Client: What surface of the target does the binder cover?

Consultant: A largely helical patch that mixes charged and hydrophobic side chains. The target is an Aerococcus protein containing the C-terminal domain of an electron transfer flavoprotein alpha subunit.

Client: Here is the target sequence: MERIPGEPQTNQITEVDKVVAVGRGMKMQDNLVHTEKVADLLGAKVGATRPLAENGWYTHDEQIGQSGVTIQPQLLLNFGIAGAIQYTVGMNQAKFVFSVNKDPKAAIFKESDVGYVGDAVAFAKALVKQIESK

And here is the starting nanobody: EVQLLESGGGLVQPGGSLRLSCAASGRTFSDLFMAWFRQAPGKERELVSEIIKRGFTNYADSVKGRFTISRDNSKNTLYLQMNSLKPEDTAVYYCNAQALLIPEYAEYWGQGTLVTVSS

A model of the two together, with the target as the first chain:
């Protein structure tokens, strides 16, 4: 199918190669500035767990999991997501999964190719700074 | 290219209020990450507050509860409402805009507006 000149890129997280997903470990709405910047710098779209969608911070089309959408990106970065089954059934087809969670026992690490045990907000801040400095 | 022009600075007593404005021109305002920075004499420029295209906001700890960032996309204008001003808020305040999505990867600064809080 021929692309119409000037038509914008797809906006849905189900249709993109890269997704940044956020959960309760981001703590407050203010901190989501950092993961939005990470997403733009990487050319990714942002998705969220159900609690963040229910808070009105993200839409239903951005909610990943059993009661939301299912994604299969080439790259998924999880920030502050515990990895309950209701979430992981929505992302377990992702090709490469990197996850940041402060709890070394977080279930998300079982669904991840690479894990970092640490504060998700601090990691997002550092990642923005590192990418901007290149 | 984006051009940024700040206004609304001035001299104010401690406990007073000011509202800064930053008029943006040159491209679509709504796609930008917008921020206020400030620089006091002899100090490094520091982030005061930022607002992103989705509408999320962030504040430096020193201004939380006193300052409110907002934007009006129809007027291409960023605002900073500053209440309960303190002498340590004295600084030149700069408007900042970032386009982070490639190929529009760019950063813009205004010329600054002076805020002086003195008894």
């Amino acid at each position: 199918m021929e692309r119409i000149p000037g038509e914008p890129q797809t906006n849905q997280i189900t249709e993109v190669d890269k997704v940044v997903a956020v959960g309760r470990g981001m703590k407050m709405q203010d901190n989501l500035v950092h993961t939005e910047k990470v997403a733009d710098l990487l050319g990714a779209k942002v998705g969220a767990t159900r609690p963040l969608a229910e808070n009105g911070w993200y839409t239903h089309d951005e909610q990943i999991g059993q009661s939301g959408v299912t994604i299969q990106p080439q790259l998924l970065l999880n920030f502050g997501i515990a990895g309950a089954i209701q979430y992981t059934v929505g992302m377990n087809q992702a090709k490469f999964v990197f996850s940041v969670n402060k709890d070394p026992k977080a279930a998300i690490f079982k669904e991840s190719d690479v894990g970092y045990v640490g504060d998700a907000v601090a990691f997002a801040k550092a990642l923005v700074k590192q990418i901007e400095s290149k | 290219e984006v051009q940024l022009l700040e206004s609304g600075g001035g001299l104010v007593q401690p406990g007073g209020s000011l509202r800064l404005s930053c008029a943006a021109s040159g491209r679509t305002f709504s796609d930008l990450f917008m921020a206020w920075f400030r620089q006091a004499p002899g100090k490094e420029r520091e982030l005061v507050s930022e607002i992103i295209k989705r509408g999320f906001t962030n504040y430096a700890d020193s201004v939380k509860g006193r300052f409110t960032i907002s934007r009006d996309n129809s007027k291409n204008t960023l605002y900073l409402q500053m209440n309960s001003l303190k002498p340590e808020d004295t600084a030149v305040y700069y408007c900042n805009a970032q386009a982070l999505l490639i190929p529009e990867y760019a950063e813009y600064w205004g010329q600054g507006t002076l805020v002086t809080v003195s008894s």

Consultant: Residues are numbered sequentially along each chain, without an antibody scheme. Every structure and outcome here comes from computation, not from an assay.

Client: In the first trial, does F33L improve binding, or is it a liability?

Consultant: It's a predicted liability. The binder's Phe33, in CDR1, lies against the target's Glu36, Lys37 and Asp40. With leucine there is no reliable binding pose, so perhaps this design needs the ring's broad surface.

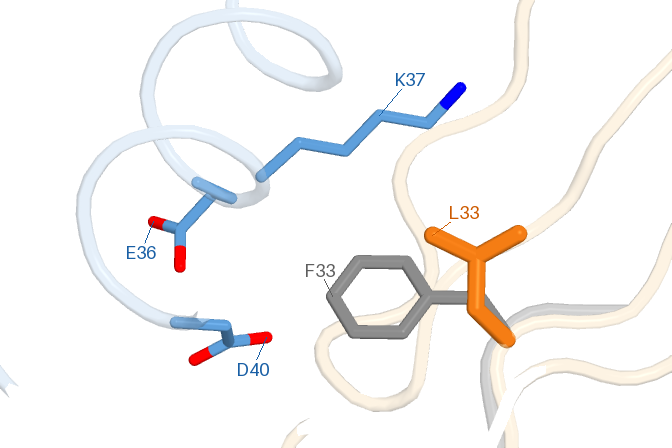
F33L beside target Glu36, Lys37 and Asp40, with the old side chain gray, the new one orange and target residues blue. The close-ups each come from a single predicted structure, whose polar contacts are dashed; the text goes by what most predictions agree on, which may be fewer bonds.

Client: Is the P103S variant predicted to be the better binder?

Consultant: No, predicted much worse. The binder's Pro103, in CDR3, has no stable contact with the target, yet serine leaves the pose uncertain. Contacts don't explain this, though proline may be restraining the loop.

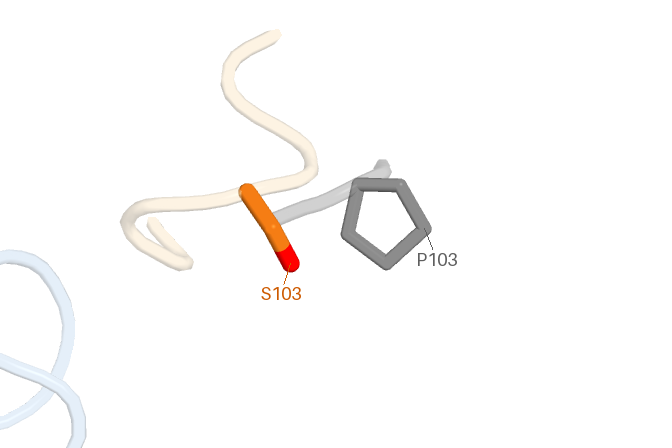
P103S, with no target residue near enough to draw.

Client: Is the L101I variant a stronger binder than the running best?

Consultant: No, it's predicted to be far weaker. The binder's Leu101, in CDR3, only grazes target Asp40 and Gly43, but the variant has no dependable pose. Isoleucine branches closer to the backbone, which might disturb the loop.

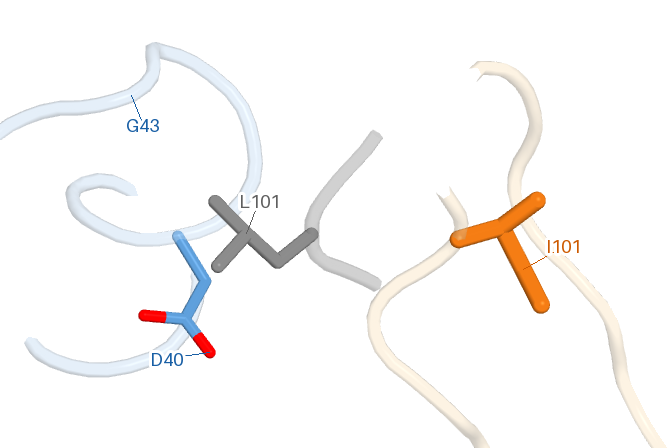
L101I laid onto the earlier design's pose, near target Asp40 and Gly43.

Client: Is F33R with E50Q stronger or weaker than the running best?

Consultant: Much weaker in the prediction. The binder's Glu50, in CDR2, rests on target Val33 and forms a salt bridge with Lys37. Glutamine removes that charge, while arginine replaces the Phe33 ring with a positive group near the same lysine. No convincing pose emerges, and either mutation could be responsible.

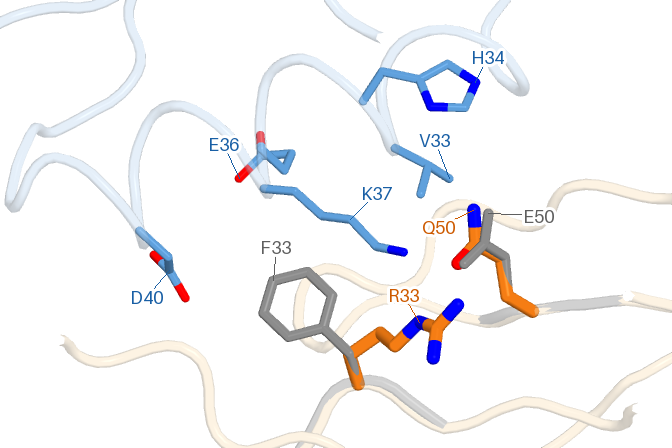
F33R and E50Q laid onto the earlier design's pose, with target Val33, His34, Glu36, Lys37 and Asp40.

Client: Can you tell me whether F56Y improves or worsens binding?

Consultant: It worsens predicted binding greatly. The binder's Phe56, in CDR2, nestles among target Gln29, Leu32, Glu36, Trp57 and Tyr58. Tyrosine adds only a hydroxyl, yet the pose becomes unreliable. The site may have no room or partner for that polar group.

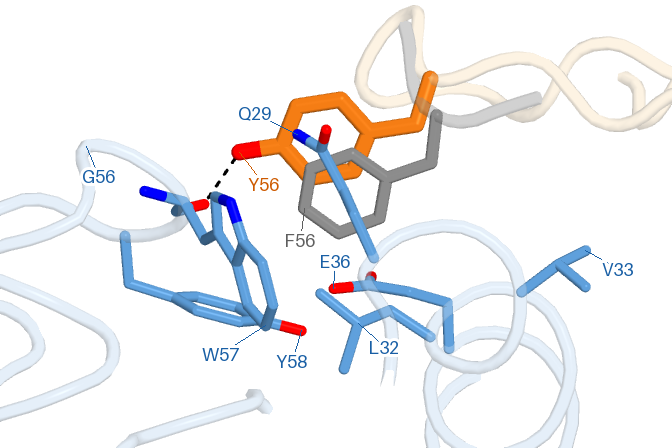
F56Y among target residues including Gln29, Leu32, Glu36, Trp57 and Tyr58.

Client: Does R54Q with Y105L help, or is it a liability?

Consultant: It's a large predicted liability. The binder's Arg54, in CDR2, lies against target Tyr58 and forms salt bridges with Glu36 and Glu62, while its Tyr105, in CDR3, covers target Leu41. Glutamine cannot form those bridges and leucine offers less surface. The variant has no trustworthy pose, and the two effects can't be separated.

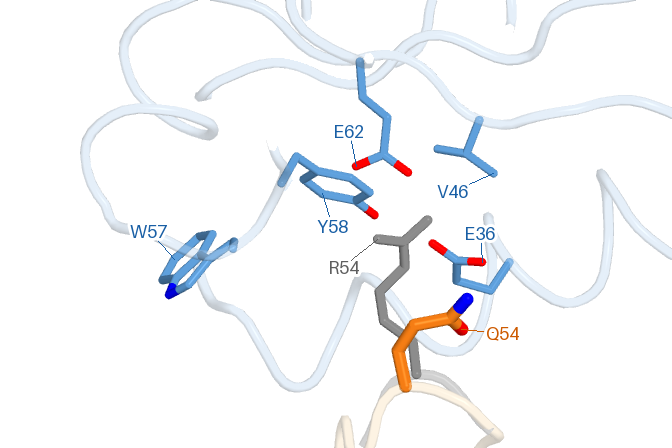
R54Q laid onto the earlier design's pose, with target residues including Glu36, Tyr58 and Glu62.

Client: Is L100Q predicted to give the better binder?

Consultant: No, a far worse one. The binder's Leu100, in CDR3, presses against target Lys37 and Leu41. With glutamine the pose is in doubt, plausibly because a polar amide is a poor cover for leucine and the lysine's hydrocarbon stem.

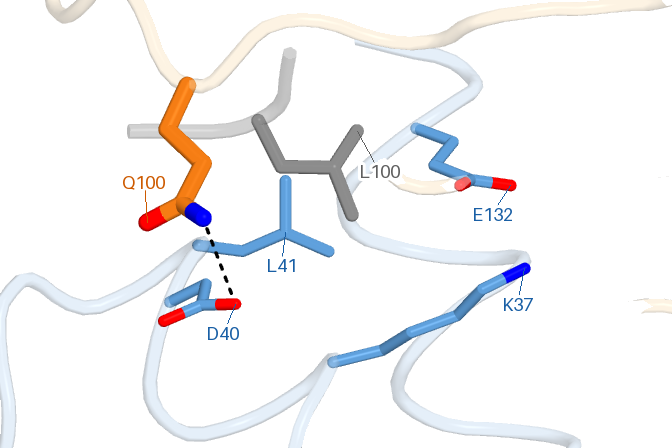
L100Q near target Lys37, Asp40, Leu41 and Glu132.

Client: Is F33L with I102D stronger than the running best?

Consultant: Yes, predicted stronger, so both mutations carry forward. The binder's Leu33 keeps the contact with target Lys37 but gives up Glu36 and Asp40, while its Leu100 now reaches Asp40. Since F33L alone fares worse, I102D appears to make the difference in this pairing. Neither isoleucine nor aspartate at that CDR3 position holds a target contact, so the reason is unclear.

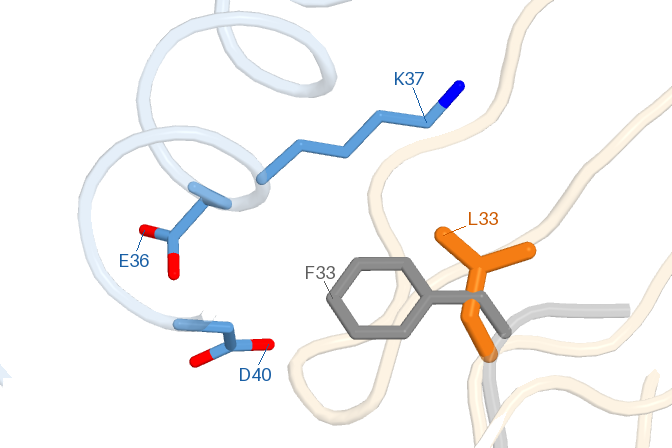
F33L beside target Glu36, Lys37 and Asp40.

Client: Is the Q98R variant stronger or weaker than the new running best?

Consultant: Weaker, as modelled. The binder's Gln98, in CDR3, just brushes target Glu132. Arginine makes a salt bridge there but also brings its positive charge close to target Lys37. The repulsion may outweigh the new bridge.

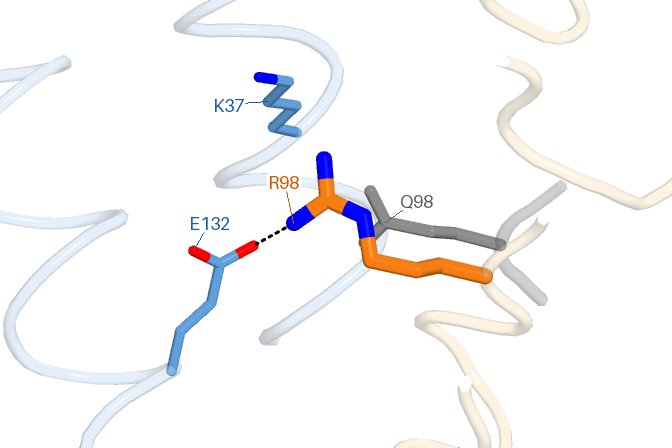
Q98R with target Lys37 and Glu132.

Client: Does I52T improve or worsen binding?

Consultant: It improves predicted binding and is kept. In the binder's CDR2, threonine rests on target Val33 and Glu36 just as isoleucine does, and neighboring Lys53 picks up a salt bridge with target Asp40. A smaller, partly polar branched residue may better suit a spot shared by a valine and a glutamate.

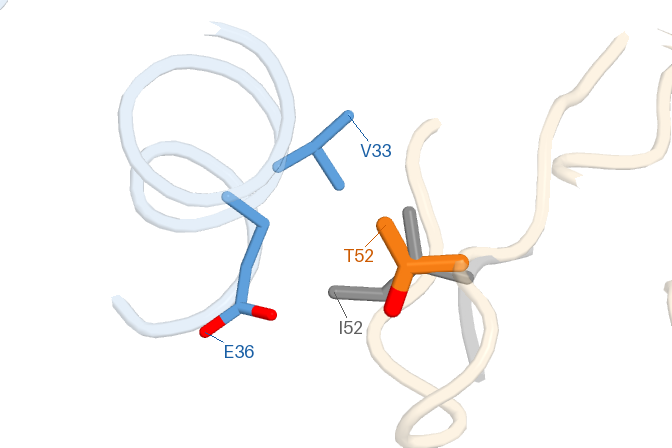
I52T against target Val33 and Glu36.

Client: On this background, does P103S improve binding, or is it a liability?

Consultant: Here it's predicted to improve binding, and it joins the running best. Serine, like proline, makes no lasting target contact, but the surroundings shift. The binder's Leu33 gains target Asp40 and Leu41, and its Lys53 settles against Asp40. Meanwhile its Leu100 leaves Lys37, and both Leu100 and Leu101 leave Asp40. The same mutation is very harmful in the starting design, so its effect seems to depend on the intervening changes, perhaps through loop shape.

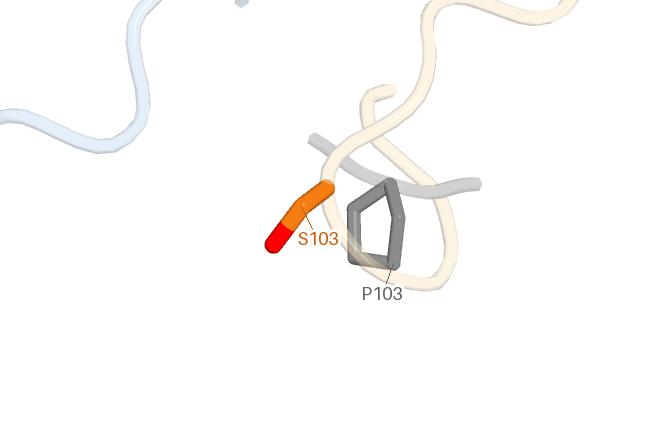
P103S, with no target residue close enough to show.

Client: Is L33M with F56L predicted to be the better binder?

Consultant: No, predicted far worse. Methionine keeps the binder's contacts with target Lys37, Asp40 and Leu41. Leucine at binder position 56 still meets target Gln29, Leu32 and Glu36 but no longer reaches Trp57 or Tyr58, and the binder's Leu100 loses Leu41. The missing aromatic packing is a likely cause, though neither mutation appears alone.

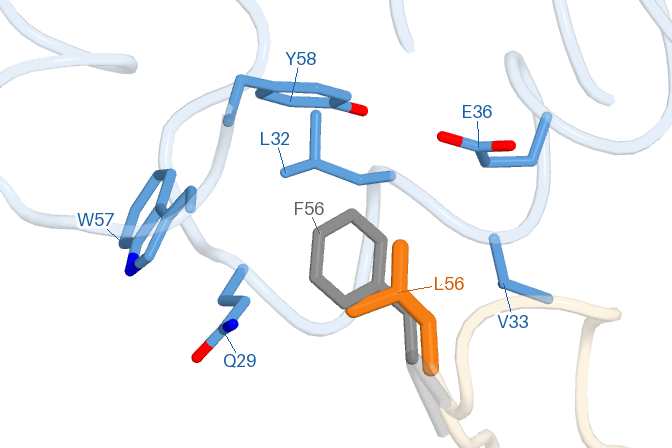
F56L among target Gln29, Leu32, Val33, Glu36, Trp57 and Tyr58.

Client: Is L33T with L100Q stronger than the running best?

Consultant: No, it's expected to be far weaker. Both binder leucines lie against target Leu41. Their replacements make only glancing contact, Thr33 with target Asp40 and Gln100 with Asp40 and Leu41. The binder's Gln98 also loses hydrogen bonds to target Lys37 and Glu132, and its Lys53 stops packing against Asp40. Stripping hydrophobic cover from Leu41 probably hurts, consistent with the earlier L100Q trial, but each mutation's share is unknown.

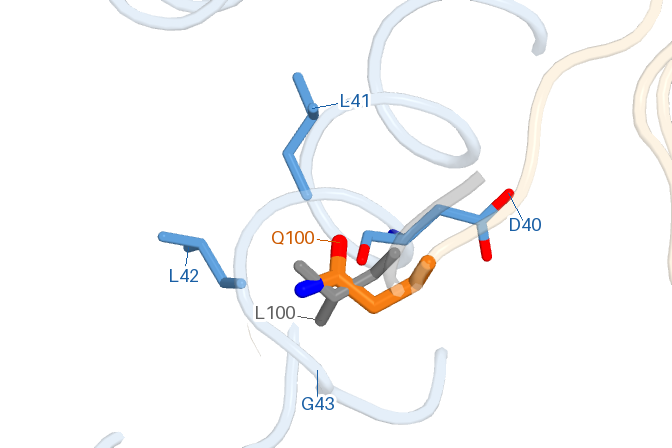
L100Q near target Asp40, Leu41, Leu42 and Gly43.

Client: Is the L33I variant stronger or weaker than the running best?

Consultant: Stronger in the prediction, so Ile33 stays in the binder. It touches the same target residues as leucine: Lys37, Asp40 and Leu41. The contacts don't explain the gain, although isoleucine's branching may fit the helix more snugly.

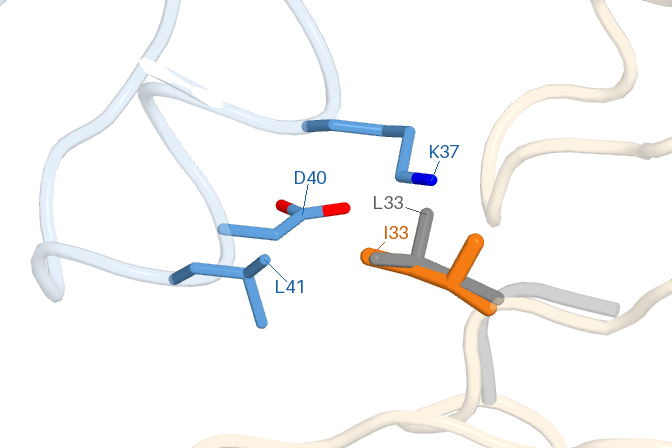
L33I against target Lys37, Asp40 and Leu41.

Client: Can you tell me whether I33Y improves or worsens binding?

Consultant: It sharply worsens predicted binding. Tyrosine hydrogen-bonds to target Asp40 and the Glu36 backbone and packs along Glu36, Lys37 and Asp40, but gives up Leu41. Elsewhere, the binder's Tyr105 also loses Leu41, its Asn58 moves from target Val33 to Asp30, and its Lys53 stops packing against Asp40. New contacts from binder Leu100 to Lys37, and between the backbones of binder Asp102 and target Asp40, don't compensate. The bulky ring seems to shift the interface at the expense of hydrophobic packing.

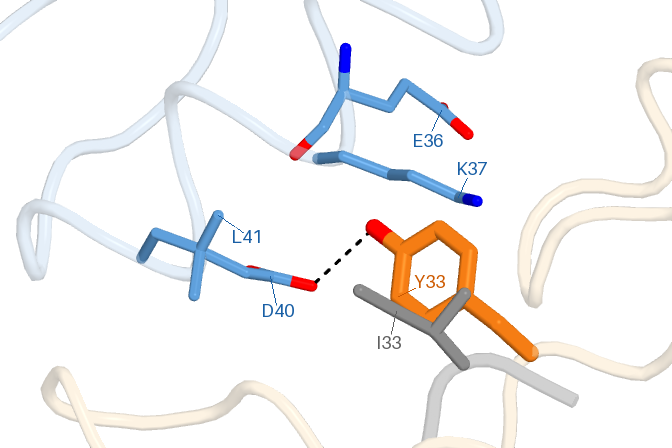
I33Y with target Glu36, Lys37, Asp40 and Leu41.

Client: Does T52S improve binding, or is it a liability?

Consultant: It's a major predicted liability. Serine at binder position 52 gains a hydrogen bond to target Glu36 but loses Val33. Both isoleucine and threonine reach that valine, which suggests threonine's methyl group is worth more than the new bond.

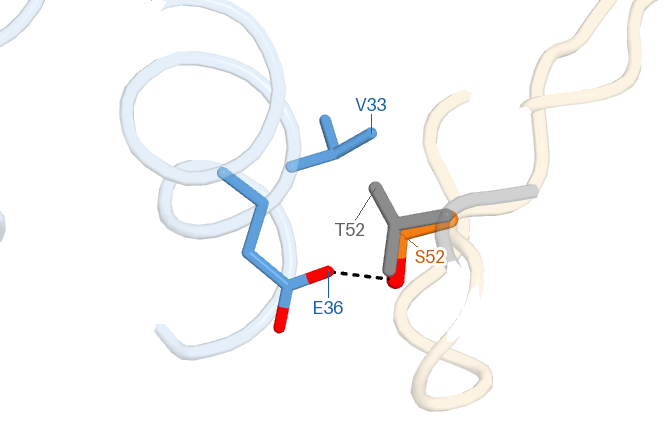
T52S beside target Val33 and Glu36.

Client: That is the last trial. Which design is best overall?

Consultant: The one carrying F33I, I52T, I102D and P103S. It is predicted to bind far better than the start, with a confidently modelled interface. Its sequence is: EVQLLESGGGLVQPGGSLRLSCAASGRTFSDLIMAWFRQAPGKERELVSEITKRGFTNYADSVKGRFTISRDNSKNTLYLQMNSLKPEDTAVYYCNAQALLDSEYAEYWGQGTLVTVSS

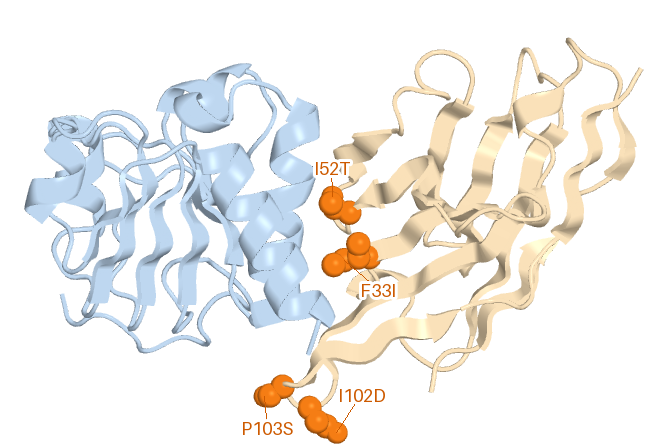
The final complex, with the target pale blue, the binder pale orange and side chains that differ from the start as orange spheres.

Client: So what does this target want from a binder?

Consultant: The predictions favor hydrophobic cover along its helix, flanked by matching charges. The binder's Ile33, Leu100 and Tyr105 cover target Leu41, its small, branched Thr52 meets Val33, and its Phe56 reaches Leu32, Trp57 and Tyr58. Binder Glu50 pairs with target Lys37, Lys53 with Asp40, and Arg54 with Glu36 and Glu62, though no trial isolates those bridges. Neutral Gln98 on the binder suits the spot between target Lys37 and Glu132.

In the binder's CDR3, the predictions favor Asp102 and Ser103 in this final context, although neither holds a target contact. They disfavor extra positive charge near target Lys37, glutamine at binder position 100, isoleucine at 101, tyrosine at 33 or 56, and giving up hydrophobic packing to gain a hydrogen bond.